A minibinder against a DUF4276 family protein

The surface our binder covers is made of two neighbouring strands, the loops around them and parts of two helices, with hydrophobic side chains lying among lysines and arginines. It belongs to a DUF4276 family protein from unclassified Candidatus Altiarchaeales.

Here is the target, possibly one domain of that protein: MTEIGIVVEGESDKKIVSEILRKLDIKAHIFLPLRNRGGKSNMYEYLRKIVFGKLRNYRKRIVLVDYDDSKKWENKFDSKIRDLKKKPDVKNKKIILHFAKQEIEAWLLGCYPGDILKDVKTRDPDEVIKPHILIENFEKKKRKNKNFHYNKTVDGPKIAKRNELKHFRTSKSFRKFEEILQNN

And here is our starting binder, with 71 residues in four helices: GEFSREQLSQLIGFMVEFEEDKAFKILAKLDSGEMSLEEAERAFRRFERRLRKKFPPDSPEARELEELLAQ

The two are predicted to dock like this:
Amino acid sequence: MTEIGIVVEGESDKKIVSEILRKLDIKAHIFLPLRNRGGKSNMYEYLRKIVFGKLRNYRKRIVLVDYDDSKKWENKFDSKIRDLKKKPDVKNKKIILHFAKQEIEAWLLGCYPGDILKDVKTRDPDEVIKPHILIENFEKKKRKNKNFHYNKTVDGPKIAKRNELKHFRTSKSFRKFEEILQNN
Amino acid sequence: GEFSREQLSQLIGFMVEFEEDKAFKILAKLDSGEMSLEEAERAFRRFERRLRKKFPPDSPEARELEELLAQ
């Protein structure tokens, strides 16, 4: 049976993580919080049922959440994970919370030339608040099409599929995610 | 039966998001050996039937169930 279960916030995250797992040759099952409309609050509300329900038999249970510049949500998820770890559980099973910073698209910025960051106040992809907007703006210029719209469920996965792991590794939060997948 | 103990545990664990108390009760009985694999499979099929009645085949709920069944 597969050792790793991962819950992500939405379909776009699932598709991007699926491409990453394929490139790493890692078997894992990727789940969504299904009772509501997606997003961080939905993940938080149903986390106990997900971790002890459909993730129950995975040795490594990963909760992947976009940070979105939110210390409040960081504190809430940290507290909830701490509480879940206090409950009776099988030895050698893990619950691991990880934040994609500032969202999972930060992992894709390294797939673009370095001038994608020229108009922001940082050179660290993890510090970009809405990296998907930078991707959208870069693609508008590249395509000479100001009406181009970044589609999270289509474009993110395509970028992940078409690019090598080394490009994702410009993101520290990606390197940590890779470490979480591979270690233990 | 059609499913191993580990597969049934996973499938019934999936149902926790929809019928929490009933699913956890079945899981506890499966873990303790109080419930046979055949009984657990019938319980899963009842959960599955109710889920498919509520959610259309193209729903995220039905799609995730199909992914688990395909394993």

Every structure and change in binding we discuss comes from computation, and none has been observed experimentally. Each mutant is made from, and compared with, the best design so far, which we call the current lead.

1. For Glu64Thr/Gln71Met, the predicted binding outlook is strongly negative. In the current lead, the binder's Glu64, on helix 4, touches target Phe31 and Leu34, hydrogen-bonds to the Leu32 backbone and forms a salt bridge with target Lys54. Gln71, at the binder's tip, hydrogen-bonds to target His29. Threonine may be too short and methionine too nonpolar for these jobs, but no reliable complex emerges for us to inspect.

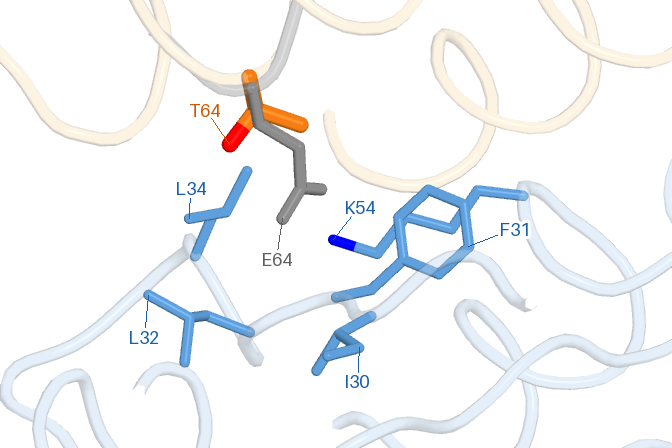
Glu64Thr overlaid on the current lead's pose near target Phe31, Leu34 and Lys54, with the old side chain gray, the new one orange and target residues blue. The close-ups each come from a single predicted structure, whose polar contacts are dashed; the text follows the consensus of the predictions, so the two can differ.

2. The computed effect of Glu20Asp/Asp31His/Leu68Val on binding is severely detrimental. The binder's loop residue Glu20 pairs with target Arg48 and Lys49, Asp31 on helix 2 pairs with target Arg56, and Leu68 on helix 4 rests on target Phe31. We have shortened two side chains and removed a negative charge, and any of these could explain why the binder's placement becomes uncertain.

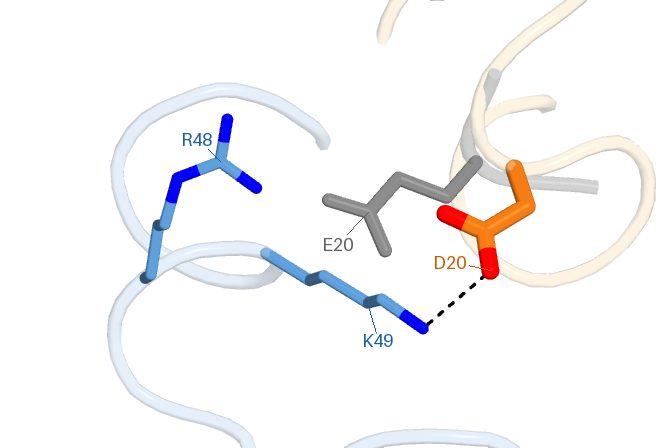
Glu20Asp with target Arg48 and Lys49.

3. Following Gly13Arg/Glu17Tyr/Glu64Met, predicted affinity decreases sharply. On helix 1, the binder's Gly13 comes close enough to target Lys54 for their backbones to hydrogen-bond, while Glu17 pairs with that lysine's charge and bonds to the target's Leu34 backbone. The mutant, which finds no dependable binding position, removes both acids serving this lysine and adds a bulky positive group, plausibly a poor fit on both counts.

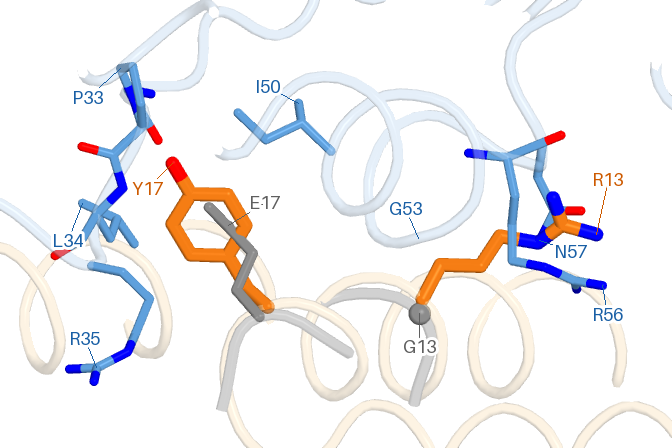
Glu17Tyr and Gly13Arg overlaid on the current lead's pose near target Leu34, Arg35, Gly53 and Arg56.

4. The binder bearing Glu6Leu/Gly13Arg/Phe14Met is expected to stick far worse than the current lead. All three sites are on helix 1, where Glu6 touches target Met1 and Phe14 lies against target Leu34 and Lys54. Again the complex is unresolved. Arginine crowding the close approach at position 13 is a reasonable suspect, though it has company in both mutants.

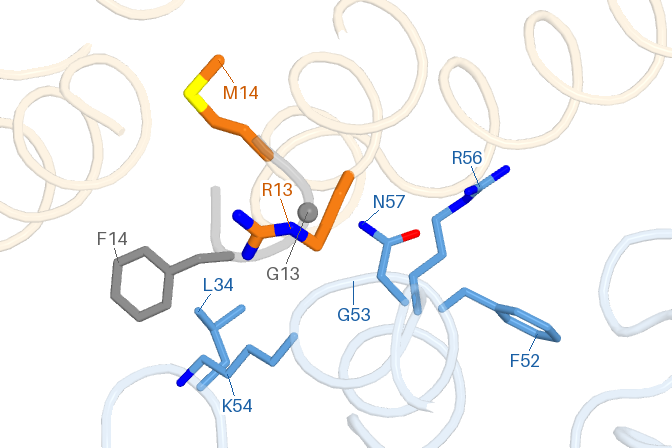
Gly13Arg and Phe14Met with target Leu34, Gly53, Lys54 and Arg56.

5. With Glu6Leu/Glu64Asn/Leu68Tyr, the modelled outlook for binding is very poor, and the binder's position is left in doubt. Asparagine keeps position 64 polar but may not reach the target strand as glutamate does. Tyrosine puts a large ring where leucine meets target Phe31, and Leu6 removes an acid beside target Met1. We cannot separate their effects.

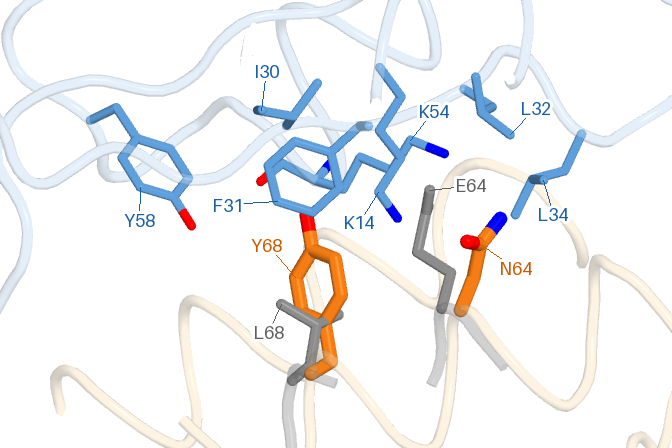
Glu64Asn and Leu68Tyr overlaid on the current lead's pose near target Lys14, Phe31 and Lys54.

6. Glu6Tyr/Phe18Ile/Phe24Met has a detrimental effect on predicted binding. Tyr6 keeps target Met1 and adds Asn57, but Ile18 holds only target Leu34, giving up Arg35, and Met24 on helix 2 merely grazes target Phe52. Elsewhere, the binder's Phe14 leaves target Lys54, and Glu64 loses target Phe31 and the Leu32 backbone. The two lost rings probably offer broad faces that their replacements cannot match.

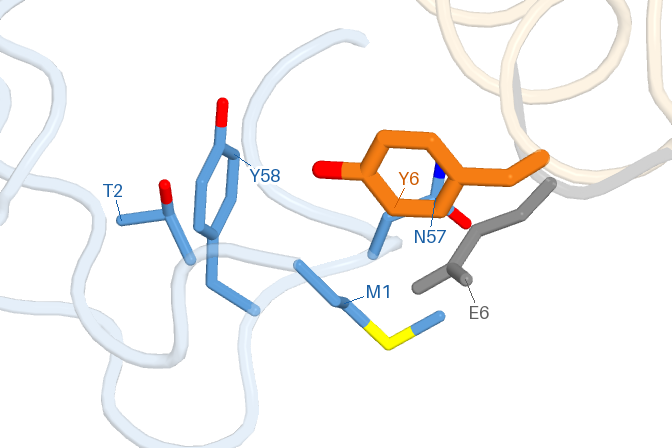
Glu6Tyr with target Met1, Thr2, Asn57 and Tyr58.

7. After Phe14Ile/Glu67Met, computed affinity falls steeply, with no trustworthy arrangement of the two chains. Isoleucine is hydrophobic, but its branched shape may not replace the ring against target Leu34 and Lys54. Meanwhile methionine, on helix 4, cannot make the salt bridge that the binder's Glu67 forms with target Lys14.

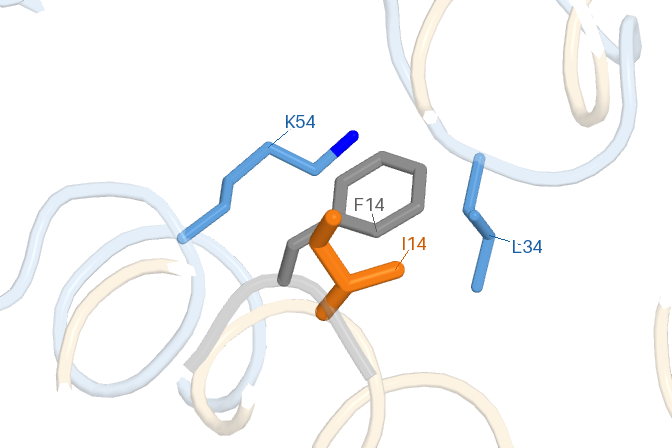
Phe14Ile with target Leu34 and Lys54.

8. We expect the Glu17Trp/Glu64Met binder to hold the target much less well than the current lead. As in mutant 3, both acids paired with target Lys54 disappear and no clear complex forms. This time the binder's Gly13 is intact, suggesting that trading these acids for large, greasy groups is damaging enough on its own.

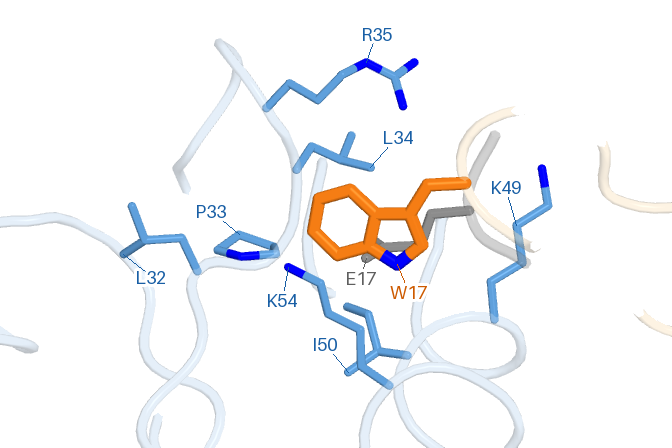
Glu17Trp with target Leu34, Arg35, Ile50 and Lys54.

9. The binding forecast for Gln7Trp/Val16Gln is strongly negative. Both sit on helix 1, where Gln7 has no lasting target contact and Val16 nestles against target Lys49 and Gly53. A longer, polar glutamine may fit that spot badly, but without a credible model of the complex we cannot clear the tryptophan.

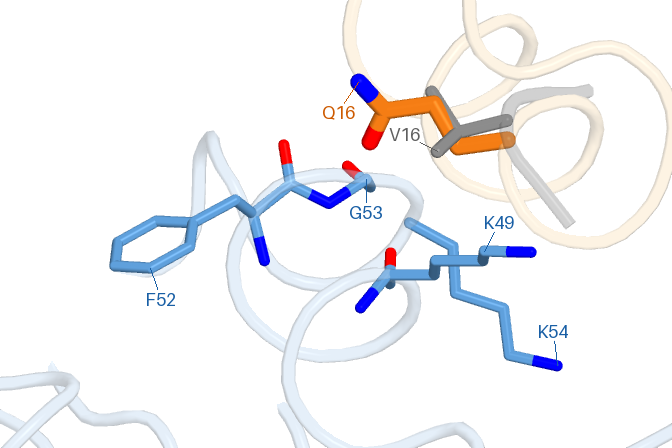
Val16Gln overlaid on the current lead's pose near target Lys49, Phe52 and Gly53.

10. The predicted effect of Glu64Leu/Gln71Met is highly unfavorable, again with no settled placement. Leucine might seem suited to target Phe31 and Leu34, but it offers nothing to the nearby backbone or lysine. Position 64 may need a polar tip, although Met71, shared with mutant 1, also forfeits glutamine's hydrogen bond to target His29.

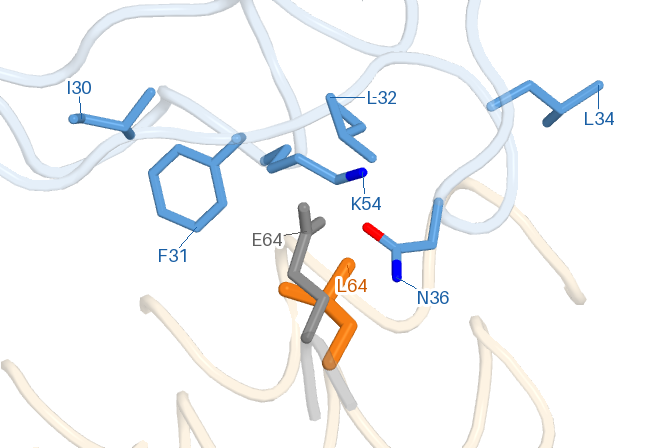
Glu64Leu with target Phe31, Leu32, Leu34 and Lys54.

11. Following Gly13Lys/Glu20Met/Glu61Met, modelled affinity drops far below the current lead's, and the docking is indeterminate. Lysine adds bulk and positive charge beside target Lys54, Met20 cannot form salt bridges with target Arg48 and Lys49, and Met61 replaces a helix 4 acid touching target Leu34. All three make the binder less negative, which probably suits this basic surface poorly.

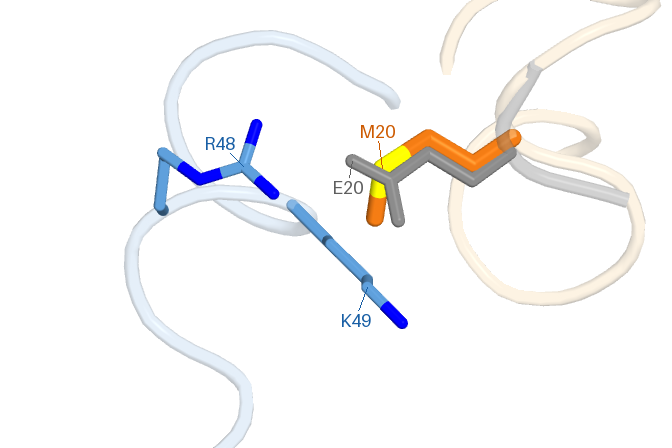
Glu20Met overlaid on the current lead's pose near target Arg48 and Lys49.

12. The binder bearing Gln7Glu/Ser9Leu/Glu17Asp is predicted to stick better than the current lead. Asp17 keeps the salt bridge to target Lys54 and now bonds to the backbone of Arg35 instead of Leu34. Leu9, on helix 1, trades serine's hydrogen bonds to target Arg56 and Asn57 for packing against Asn57, while Glu7 makes no persistent contact. The binder's Gln10 shifts its hydrogen bonding from target Tyr58 to the Thr2 and Asn57 backbones, though Phe14 and Phe18 each lose some packing. The new backbone bonds may explain the gain, and all three substitutions go forward as the current lead.

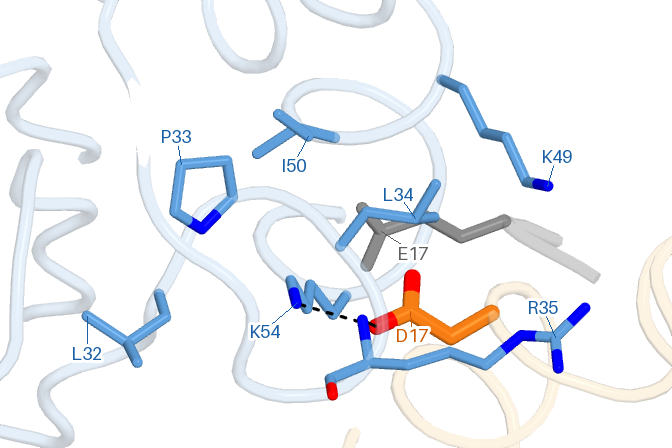
Glu17Asp with target Leu34, Arg35 and Lys54.

13. For Leu9Gln/Phe14Tyr/Leu68Pro, the computed binding outlook is very unfavorable, with no convincing complex. Proline tends to break helices, and here it replaces a leucine covering target His29 and Phe31, making it our main suspect. But we also change the residue against target Asn57 and add a hydroxyl to the binder's Phe14, which only brushes target Phe31 and Lys54.

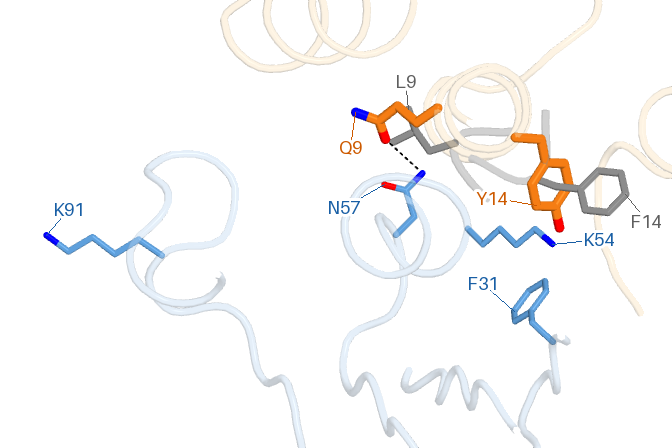
Phe14Tyr and Leu9Gln with target Phe31, Lys54 and Asn57.

14. The effect of Glu6Gln/Gln10Val/Arg63Asn on predicted binding is severely detrimental. Gln6 still reaches target Met1 and Asn57, but Val10 touches only target Tyr58, losing glutamine's bonds to the Thr2 and Asn57 backbones. Asn63, on helix 4, gives up a faint contact with target Glu11. The binder's Asp17 also releases target Arg35, and Asp31 releases Arg56. These losses apparently outweigh new links from Leu9 to target Asn57 and from Glu64 to target Lys54.

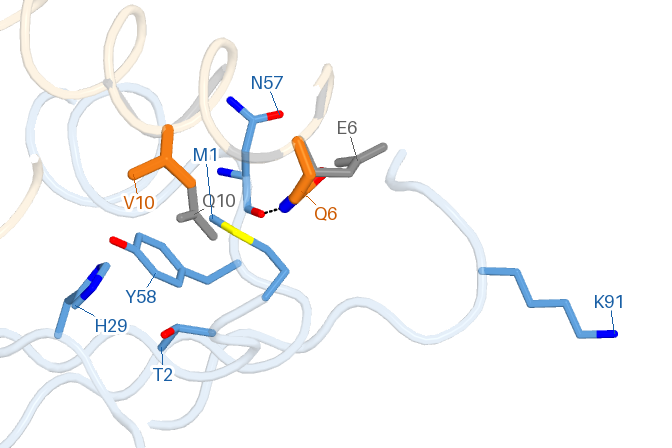
Gln10Val and Glu6Gln with target Met1, Thr2, Asn57 and Tyr58.

15. With Leu9Lys/Glu64Gln, predicted affinity increases over the current lead's. Lys9 still lies against target Asn57 and adds a hydrogen bond through its own backbone. Glu64, by now paired with target Lys14, becomes a glutamine that hydrogen-bonds to both that lysine and the target's Ile30 backbone while staying on Phe31. The binder's Phe14 also settles onto target Phe31, though Glu20 loses its packing on target Lys49. Length and polarity thus seem to matter more than charge at position 64. We cannot divide the credit, and both substitutions join the current lead.

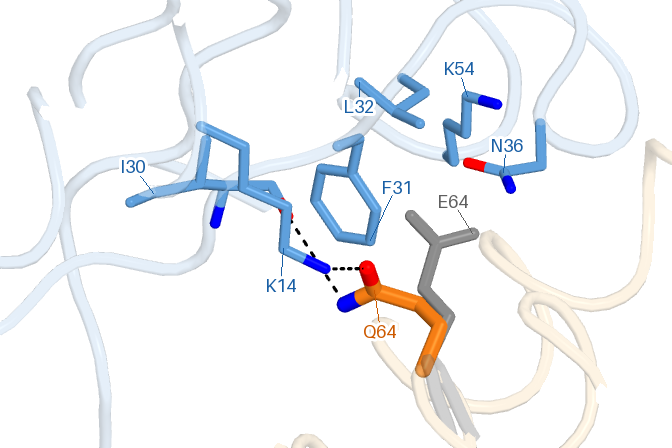
Glu64Gln with target Lys14, Ile30 and Phe31.

16. The Phe14Trp/Asp17Ser/Phe24Asn binder is expected to stick far worse than the current lead, and it cannot be placed with any certainty. Tryptophan may be too large beside target Phe31, serine lacks the charge that pairs with target Lys54, and asparagine removes the ring covering target Phe52 and Gly53. Any of these could contribute.

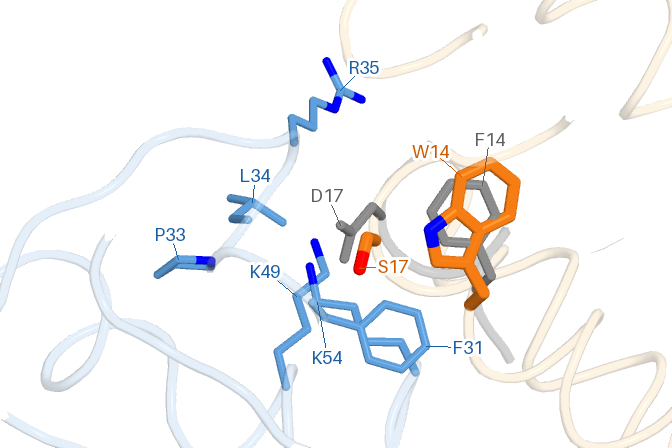
Asp17Ser and Phe14Trp overlaid on the current lead's pose near target Phe31, Arg35 and Lys54.

Our best design overall is mutant 15, which carries Gln7Glu/Ser9Lys/Glu17Asp/Glu64Gln relative to the start. It is predicted to bind better than the starting design, with a confidently modelled interface.

Its sequence is: GEFSREELKQLIGFMVDFEEDKAFKILAKLDSGEMSLEEAERAFRRFERRLRKKFPPDSPEARQLEELLAQ

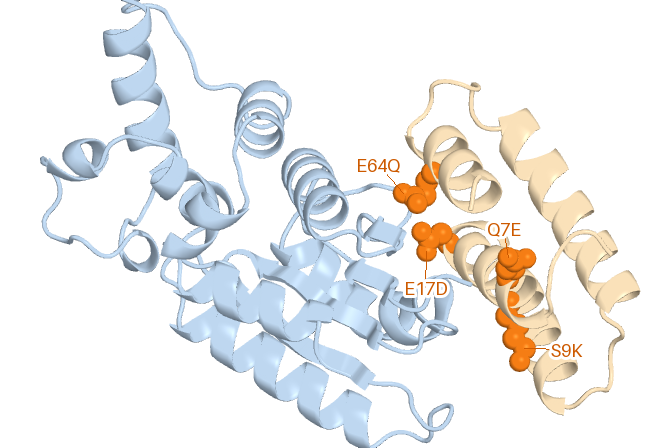
The whole final complex, with the target pale blue, the binder pale orange and side chains that differ from the start as orange spheres.

So what does this target want? Since substitutions always come in groups, our answers are inferences. On the binder's helix 1, the predictions favor glycine at 13 and an acid at 17, both engaging target Lys54, with aspartate also reaching the Arg35 backbone. They favor glutamine at 10 for the target's Thr2 and Asn57 backbones, and accept leucine or lysine at 9 against Asn57. On helix 4, they favor a long polar side chain at 64, where glutamine links target Lys14 and Ile30.

Around these bonds, the predictions favor keeping the binder's Phe14 and Leu68 on target Phe31, Val16 by target Lys49 and Gly53, Phe18 on target Arg35 and Phe24 on target Phe52. Acids at binder positions 20, 31 and 67 answer target Lys49, Arg56 and Lys14. The changes to avoid, as modelled, are large basic residues at 13, aromatic or uncharged ones at 17, short or greasy ones at 64, proline in helix 4, and replacing the phenylalanines that line the interface.